# Shaping a minibinder against ribonuclease VapC

The target is ribonuclease VapC from Actinomycetes, a member of a family of RNA-cutting enzymes. Its binding site is mostly helical, with a few loop residues, and mixes hydrophobic side chains with charged ones. The binder is a miniprotein of 73 residues.

Target sequence: MIYLLDTSGLVRLLRDPKLQSAWHDAIDAGAIASCYVQRTEFLYNARNRREYDEIAEMFSDLYPDAAVPKNAGRWVSAVQHRMAQAGEHRRASAVHLVIAATAAHHGLTVLHDDADYSTVARHASDLNEHNIHDVV

Starting binder sequence: MRISRAQFKSMVHFLRFGPDGDDLSDEEIEYFMEMVDDYERELVRNGEMTDEDRELIERFKRVLRERKERRNQ

Computed backbone of the complex, before any changes:
Amino acid sequence: MIYLLDTSGLVRLLRDPKLQSAWHDAIDAGAIASCYVQRTEFLYNARNRREYDEIAEMFSDLYPDAAVPKNAGRWVSAVQHRMAQAGEHRRASAVHLVIAATAAHHGLTVLHDDADYSTVARHASDLNEHNIHDVV
Amino acid sequence: MRISRAQFKSMVHFLRFGPDGDDLSDEEIEYFMEMVDDYERELVRNGEMTDEDRELIERFKRVLRERKERRNQ
């Protein structure tokens, strides 16, 4: 695993077939993980059981699980506090910070299309983030 | 275009469901139509087309057609 997927990156992949194709080899290798917080956030929008099962299958097939660490709250609180000292704590939601904590714990890079992750990374030297449009 | 069956299915399901809703632009619809045609041709050329693939491709074309018609109303 190399990357941890944010919902903003997932939406870009789903709306842009060229981007989906450009990330094919990483997806096929299981290099792009997801964590349960991001999956729960995305699955909340399923309108019925059929849609829920189809999206759950997508995560099972394409985006292997990365466990949220049990000490994520300590990392989240420390980073949010540093952001608050710079007047920027409102730039990151709870979900942003938990995803970032999970990525930092596993040495994964957050894969996104949300500039708020670069804001978080300015306050967390152990966090790497990558905009999904910058295909590697 | 290299897209796995699982990747293709994920996009089909997204057109019916996703956090951004039903708001595909005319350009996005046309781009998806071109992609589905390319994917279909690739499966035929490689001899990999199954009945399940045909059903998924027809579902995708139907979703795109319905989105296009809704915009014309």

All structures and binding effects here are computed predictions, with no experimental measurements behind them. Each design makes one substitution in the best design so far and is compared with it.

## The charged contacts

What happens with phenylalanine in place of Arg59, in the binder's third helix?

Result: The design is predicted to bind much more weakly. Arg59 forms a salt bridge with target Glu54, despite lying near the positive target Arg50. Phenylalanine finds no lasting contact, and binder Ala6 and Gln7 each lose an interaction. The salt bridge probably outweighs the nearby repulsion.

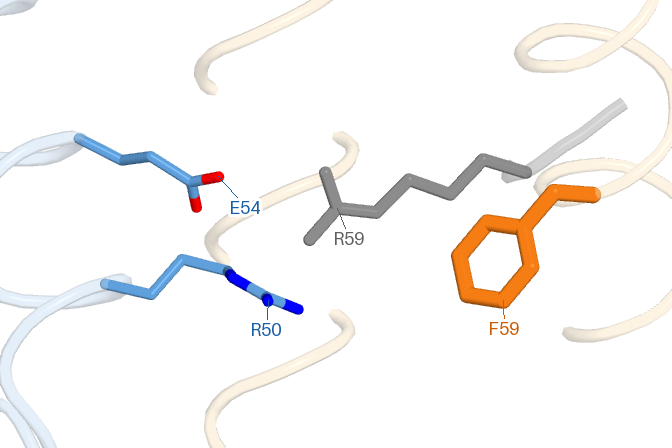
Phenylalanine (orange) in place of binder Arg59 (gray), with target Arg50 and Glu54 in blue. These views use one predicted model apiece and draw its polar contacts as dashes; only those that persist from model to model count as bonds in the text.

How does arginine in place of Glu28, in the binder's second helix, fare?

Result: This substitution is expected to reduce affinity greatly. Glu28 pairs with target Arg15, whereas arginine pairs with target Asp16 and sits near the like charge of target Arg12. Binder Arg2, Ile3 and Gln7 also lose contacts. An acid appears better suited to this arginine-bearing patch.

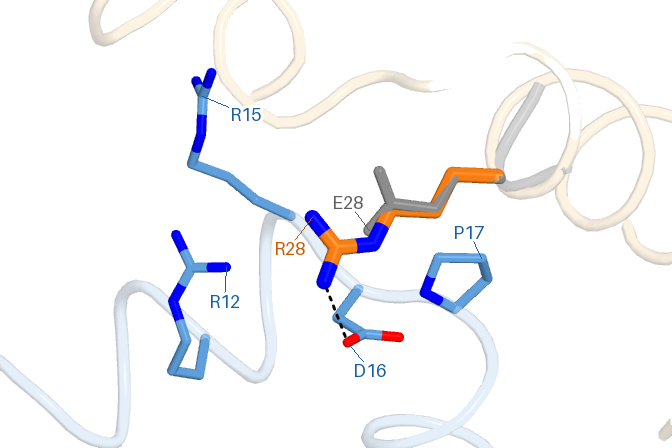
Arginine in place of binder Glu28 near target Arg12, Arg15 and Asp16, with the old binder overlaid on the new pose.

## The loops and the first helix

What does glutamate in place of Asp20, in a binder loop, do?

Result: The predicted effect is strongly negative. Either acid only grazes target Arg15, so local contacts do not explain it. The binder shifts as a whole, however, and its first two residues lose interactions with target Pro17, Ser21 and Asp25.

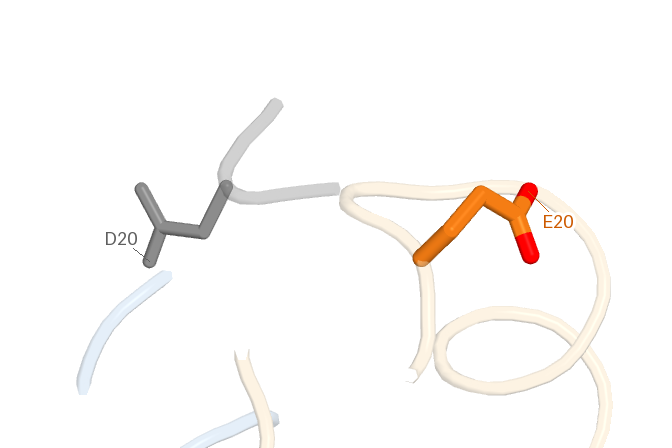
Glutamate in place of binder Asp20, with the old binder overlaid on the new pose and no target residue near enough to draw.

What about methionine in place of Phe17, just after the binder's first helix?

Result: This design is predicted to bind more tightly and becomes the best design so far. Phenylalanine rests against target Glu51 and Ile55. Methionine keeps both, reaches target Asn45 and Ala46, and adds a backbone hydrogen bond to target Arg47. A flexible hydrophobic chain may follow this surface better than a rigid ring.

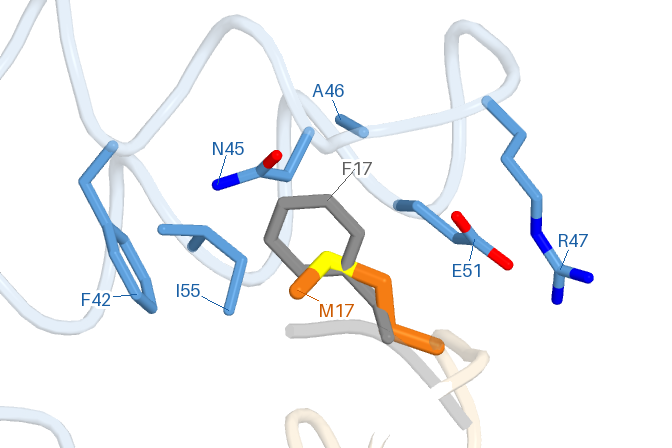
Methionine in place of binder Phe17, among target Phe42, Asn45, Ala46, Arg47, Glu51 and Ile55.

Does lysine in place of Arg2, at the binder's N-terminus, make a difference?

Result: Predicted affinity is about the same, and Arg2 stays. Both residues lie against target His24, form a salt bridge with target Asp25 and make a backbone hydrogen bond to target Ser21. Either positive side chain seems to serve.

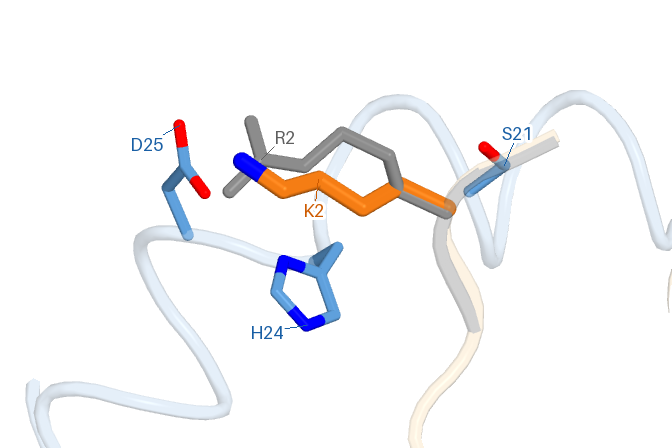
Lysine in place of binder Arg2, beside target Ser21, His24 and Asp25.

What comes of tyrosine in place of Phe14, in the binder's first helix?

Result: The predicted effect is neutral, so Phe14 remains. Each ring nestles against target Leu14, Arg15 and Phe42, suggesting that the shared aromatic surface does the work and the hydroxyl adds little.

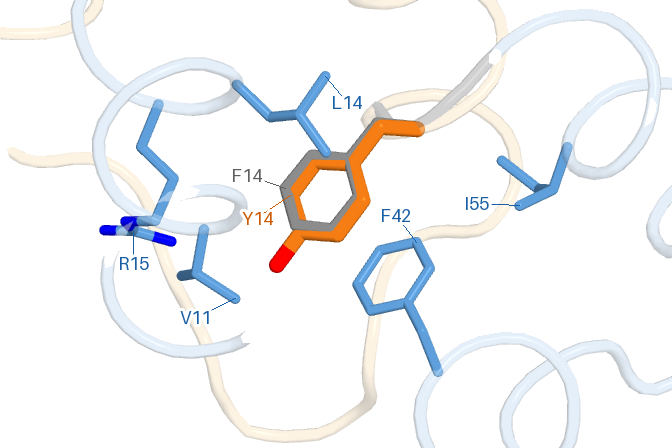
Tyrosine in place of binder Phe14, with target Val11, Leu14, Arg15, Phe42 and Ile55.

## The face of the second helix

How does the binder respond to lysine in place of Met35?

Result: The substitution is expected to reduce affinity sharply. Met35 leans on target Pro17, but with lysine no reliable bound arrangement emerges, so there are no new contacts to interpret. A charge beside proline's nonpolar ring is a plausible cause.

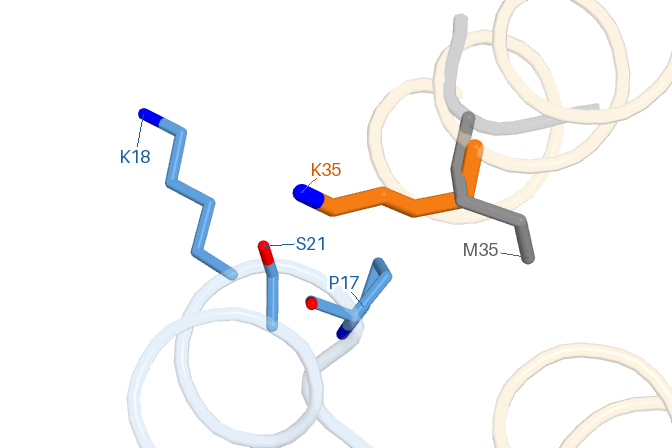
Lysine in place of binder Met35, overlaid on the earlier pose near target Pro17, Lys18 and Ser21.

And serine in place of Tyr31, one turn earlier on the same helix?

Result: The predicted effect is positive, and Ser31 joins Met17 in the best design so far. Tyrosine touches target Pro17 and Lys18. Serine touches only Pro17, while binder Met1 picks up Lys18 and binder Gln7 loses a hydrogen bond to target Gln20. Removing the ring may let the N-terminus settle closer, though the contacts leave the reason uncertain.

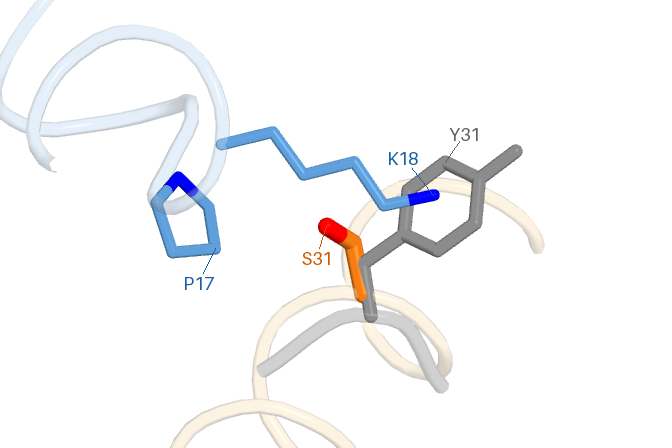
Serine in place of binder Tyr31, next to target Pro17 and Lys18.

## Across the helices and the N-terminus

What follows from lysine in place of Ala6, early in the binder's first helix?

Result: Affinity is expected to hold steady, and Ala6 stays. Lysine retains alanine's contact with target Leu62 and extends to target Asp61. The opposite charges form no salt bridge, which may be why the extra reach brings no clear benefit.

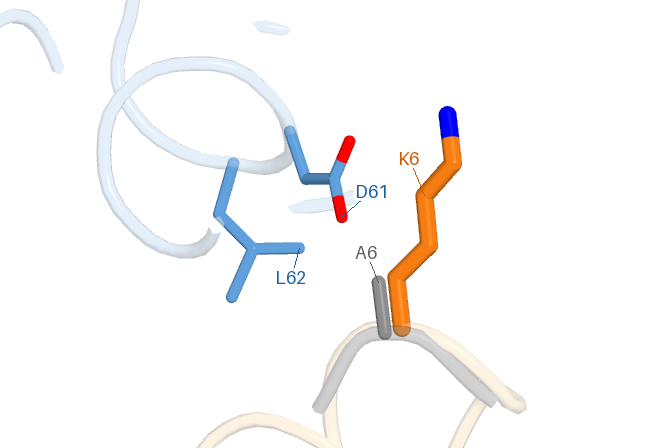
Lysine in place of binder Ala6, near target Asp61 and Leu62.

With Ser31 now in the binder, how does tyrosine in place of Phe14 fare?

Result: Predicted binding is again essentially unchanged. The ring still meets target Leu14, Arg15 and Phe42. Hydrogen bonds appear elsewhere, to target Gln20 and Arg47, without an evident gain, and Phe14 is kept.

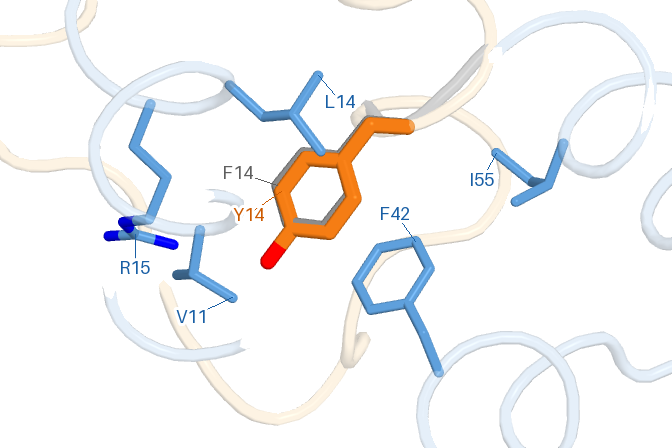
Tyrosine in place of binder Phe14, shown with target Val11, Leu14, Arg15, Phe42 and Ile55.

What does leucine in place of Met35 do in the binder's second helix?

Result: The design is predicted to bind about as tightly, and Met35 remains. Leucine covers target Pro17 as methionine does, and binder Glu34 gains a salt bridge to target Lys18. Set beside the lysine design, this suggests that hydrophobic character matters more here than exact shape.

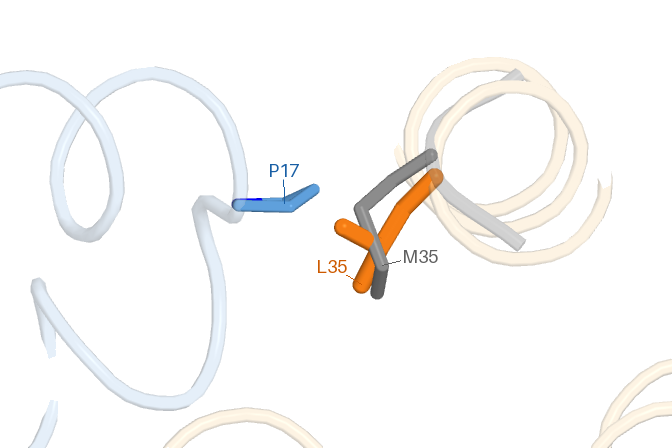
Leucine in place of binder Met35, beside target Pro17.

What happens with asparagine in place of Ser10, midway along the binder's first helix?

Result: This design is predicted to bind more weakly. Both residues touch target Met58. Elsewhere, binder Lys9 gains a salt bridge to target Asp61, but binder Met17 loses target Asn45 and Ala46. The larger side chain may nudge the helix and the loop beyond it.

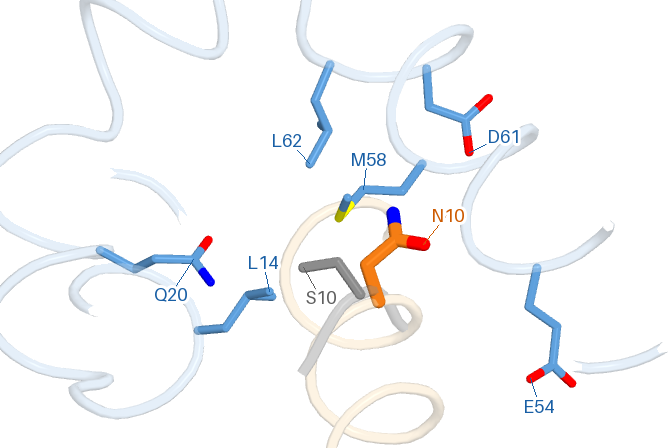
Asparagine in place of binder Ser10, among target Leu14, Gln20, Glu54, Met58, Asp61 and Leu62.

What does lysine in place of Arg2 do in the binder carrying Ser31?

Result: The predicted effect is negligible, so Arg2 is retained. Lysine preserves the contacts with target Ser21 and Asp25 and the packing against target His24, but lacks the hydrogen bond that arginine now makes to that histidine. That bond seems dispensable, or is offset as binder Gln7 regains one to target Gln20.

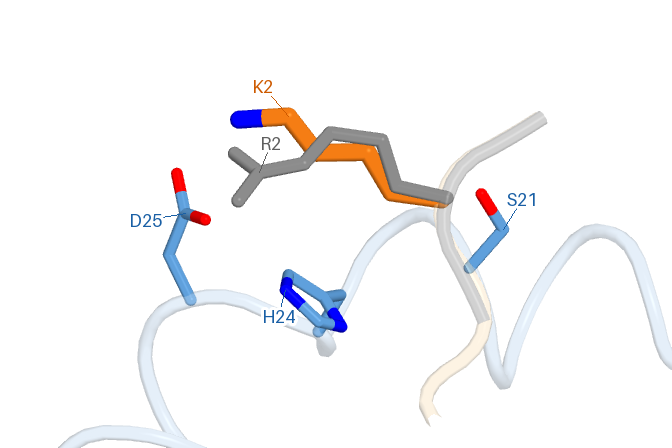
Lysine in place of binder Arg2, with target Ser21, His24 and Asp25.

Does aspartate in place of Glu34, in the binder's second helix, matter?

Result: No real change in affinity is expected, and Glu34 stays. Glutamate only brushes target Lys18, and the shorter aspartate has no persistent partner. There is apparently little to lose at this edge of the interface.

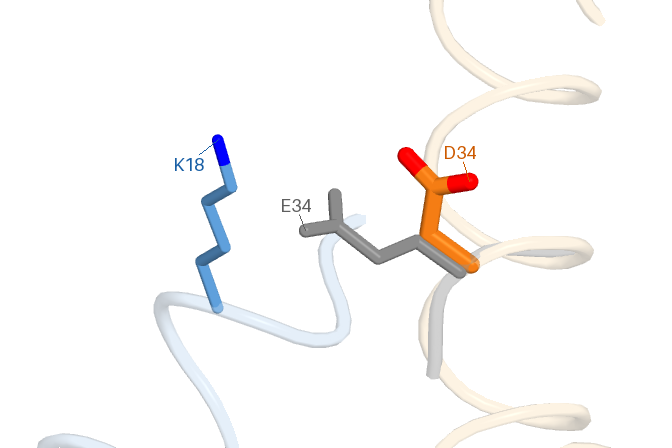
Aspartate in place of binder Glu34, near target Lys18.

## The inner face of the first helix

How does the binder take to alanine in place of Ser10?

Result: Predicted affinity stays level, and Ser10 is kept. Alanine meets target Met58 just as serine does, while binder Gln7 regains a hydrogen bond to target Gln20. The serine hydroxyl appears unnecessary.

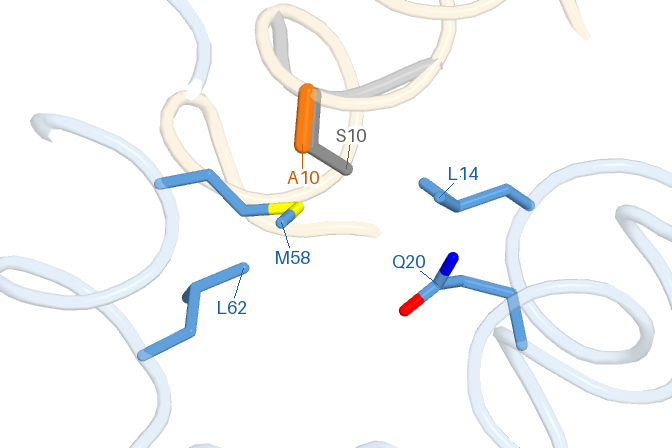
Alanine in place of binder Ser10, with target Leu14, Gln20, Met58 and Leu62.

What about tyrosine in place of Gln7, a turn earlier in the binder?

Result: A large reduction in affinity is expected. Glutamine hydrogen bonds to the target's His24 and Gln20 backbone, and fits against its Gln20, Ile27 and Leu62. Tyrosine instead bonds to the backbone of target Leu13 and lies against target Leu13, Leu14 and Gln20. Binder Met1, Ile3 and Met11 each lose a contact, suggesting that the ring disturbs the surrounding fit.

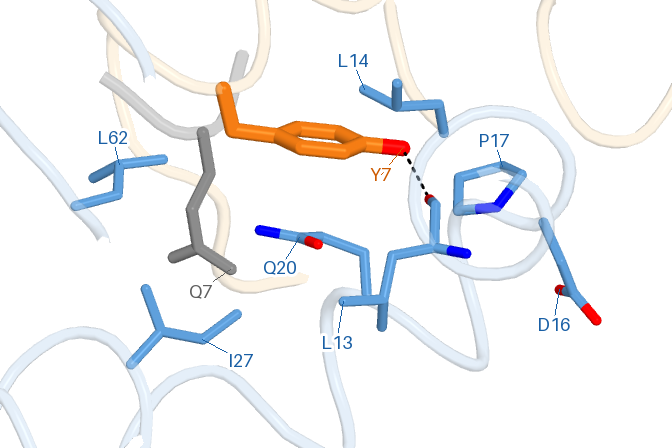
Tyrosine in place of binder Gln7, among target Leu13, Leu14, Gln20, Ile27 and Leu62.

What comes of isoleucine in place of Ser10 on this binder helix?

Result: The design is predicted to bind far more weakly. Serine sits against target Met58, but the isoleucine variant cannot be placed on the target with confidence. With alanine tolerated and asparagine unfavorable, the likeliest reading is that space here is tight, whatever the polarity.

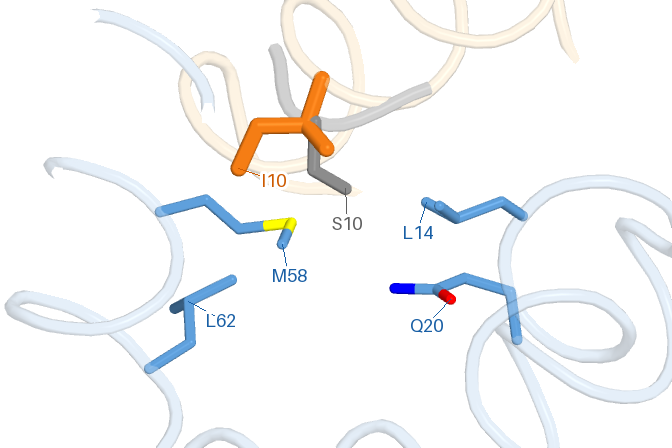
Isoleucine in place of binder Ser10, shown with target Leu14, Gln20, Met58 and Leu62.

How does histidine in place of Gln7 affect the binder?

Result: The predicted effect is strongly negative. Histidine hydrogen bonds to target Gln20 and touches target Leu13, Leu14, Gln20, Met58 and Leu62, but gives up glutamine's bonds to His24 and the Gln20 backbone. Binder Arg2 and Ile3 also lose their hold on target Ser21. As with tyrosine, new contacts seem unable to replace glutamine's particular hydrogen bonds.

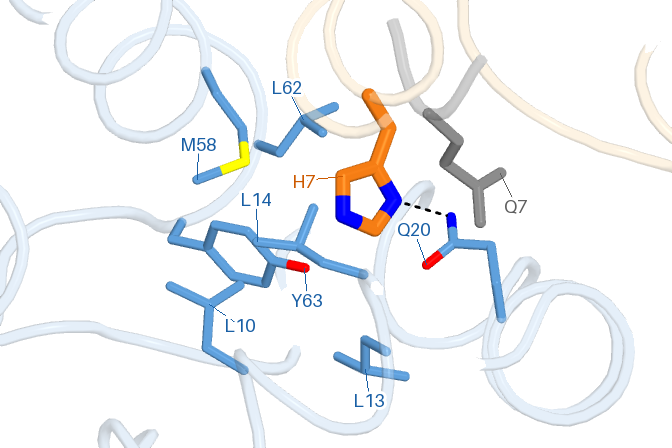
Histidine in place of binder Gln7, among target Leu13, Leu14, Gln20, Met58 and Leu62.

## The interface as a whole

The best design overall carries methionine in place of Phe17 and serine in place of Tyr31. It is predicted to bind much more tightly than the starting design, with a confidently modelled interface.

Final binder sequence: MRISRAQFKSMVHFLRMGPDGDDLSDEEIESFMEMVDDYERELVRNGEMTDEDRELIERFKRVLRERKERRNQ

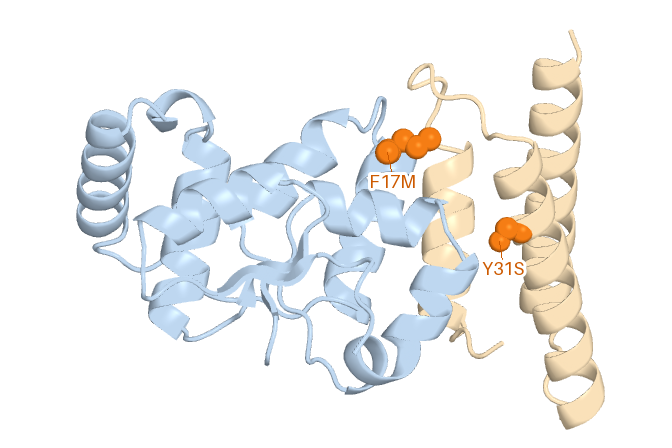
The final complex, with the target in pale blue, the binder in pale orange and the substituted Met17 and Ser31 side chains as orange spheres.

What does VapC want from a binder? Along the binder's first helix, the predictions favor glutamine at position 7 to hydrogen bond with target Gln20 and His24, serine or alanine at 10 against target Met58, and an aromatic ring at 14 against target Leu14, Arg15 and Phe42. In the following loop, they favor flexible methionine at 17, spanning target Asn45, Ala46, Glu51 and Ile55.

Around target Pro17, the modelled binder gathers hydrophobic Met1, Met11, Phe32 and Met35, with leucine equally acceptable at 35 and serine preferred to tyrosine at 31. The predictions also favor keeping complementary charges: arginine or lysine at binder position 2 for target Asp25, and glutamate at 28 for target Arg15. Binder Arg59 is favored over phenylalanine in the starting design, although binder Arg16 supplies the salt bridge to target Glu54 in the final one.

The predictions argue against tyrosine or histidine at binder position 7, larger side chains at 10, and positive charge at 28 or 35. They also disfavor lengthening binder Asp20 to glutamate, a reminder that even a conservative substitution at the fringe can move the whole binder.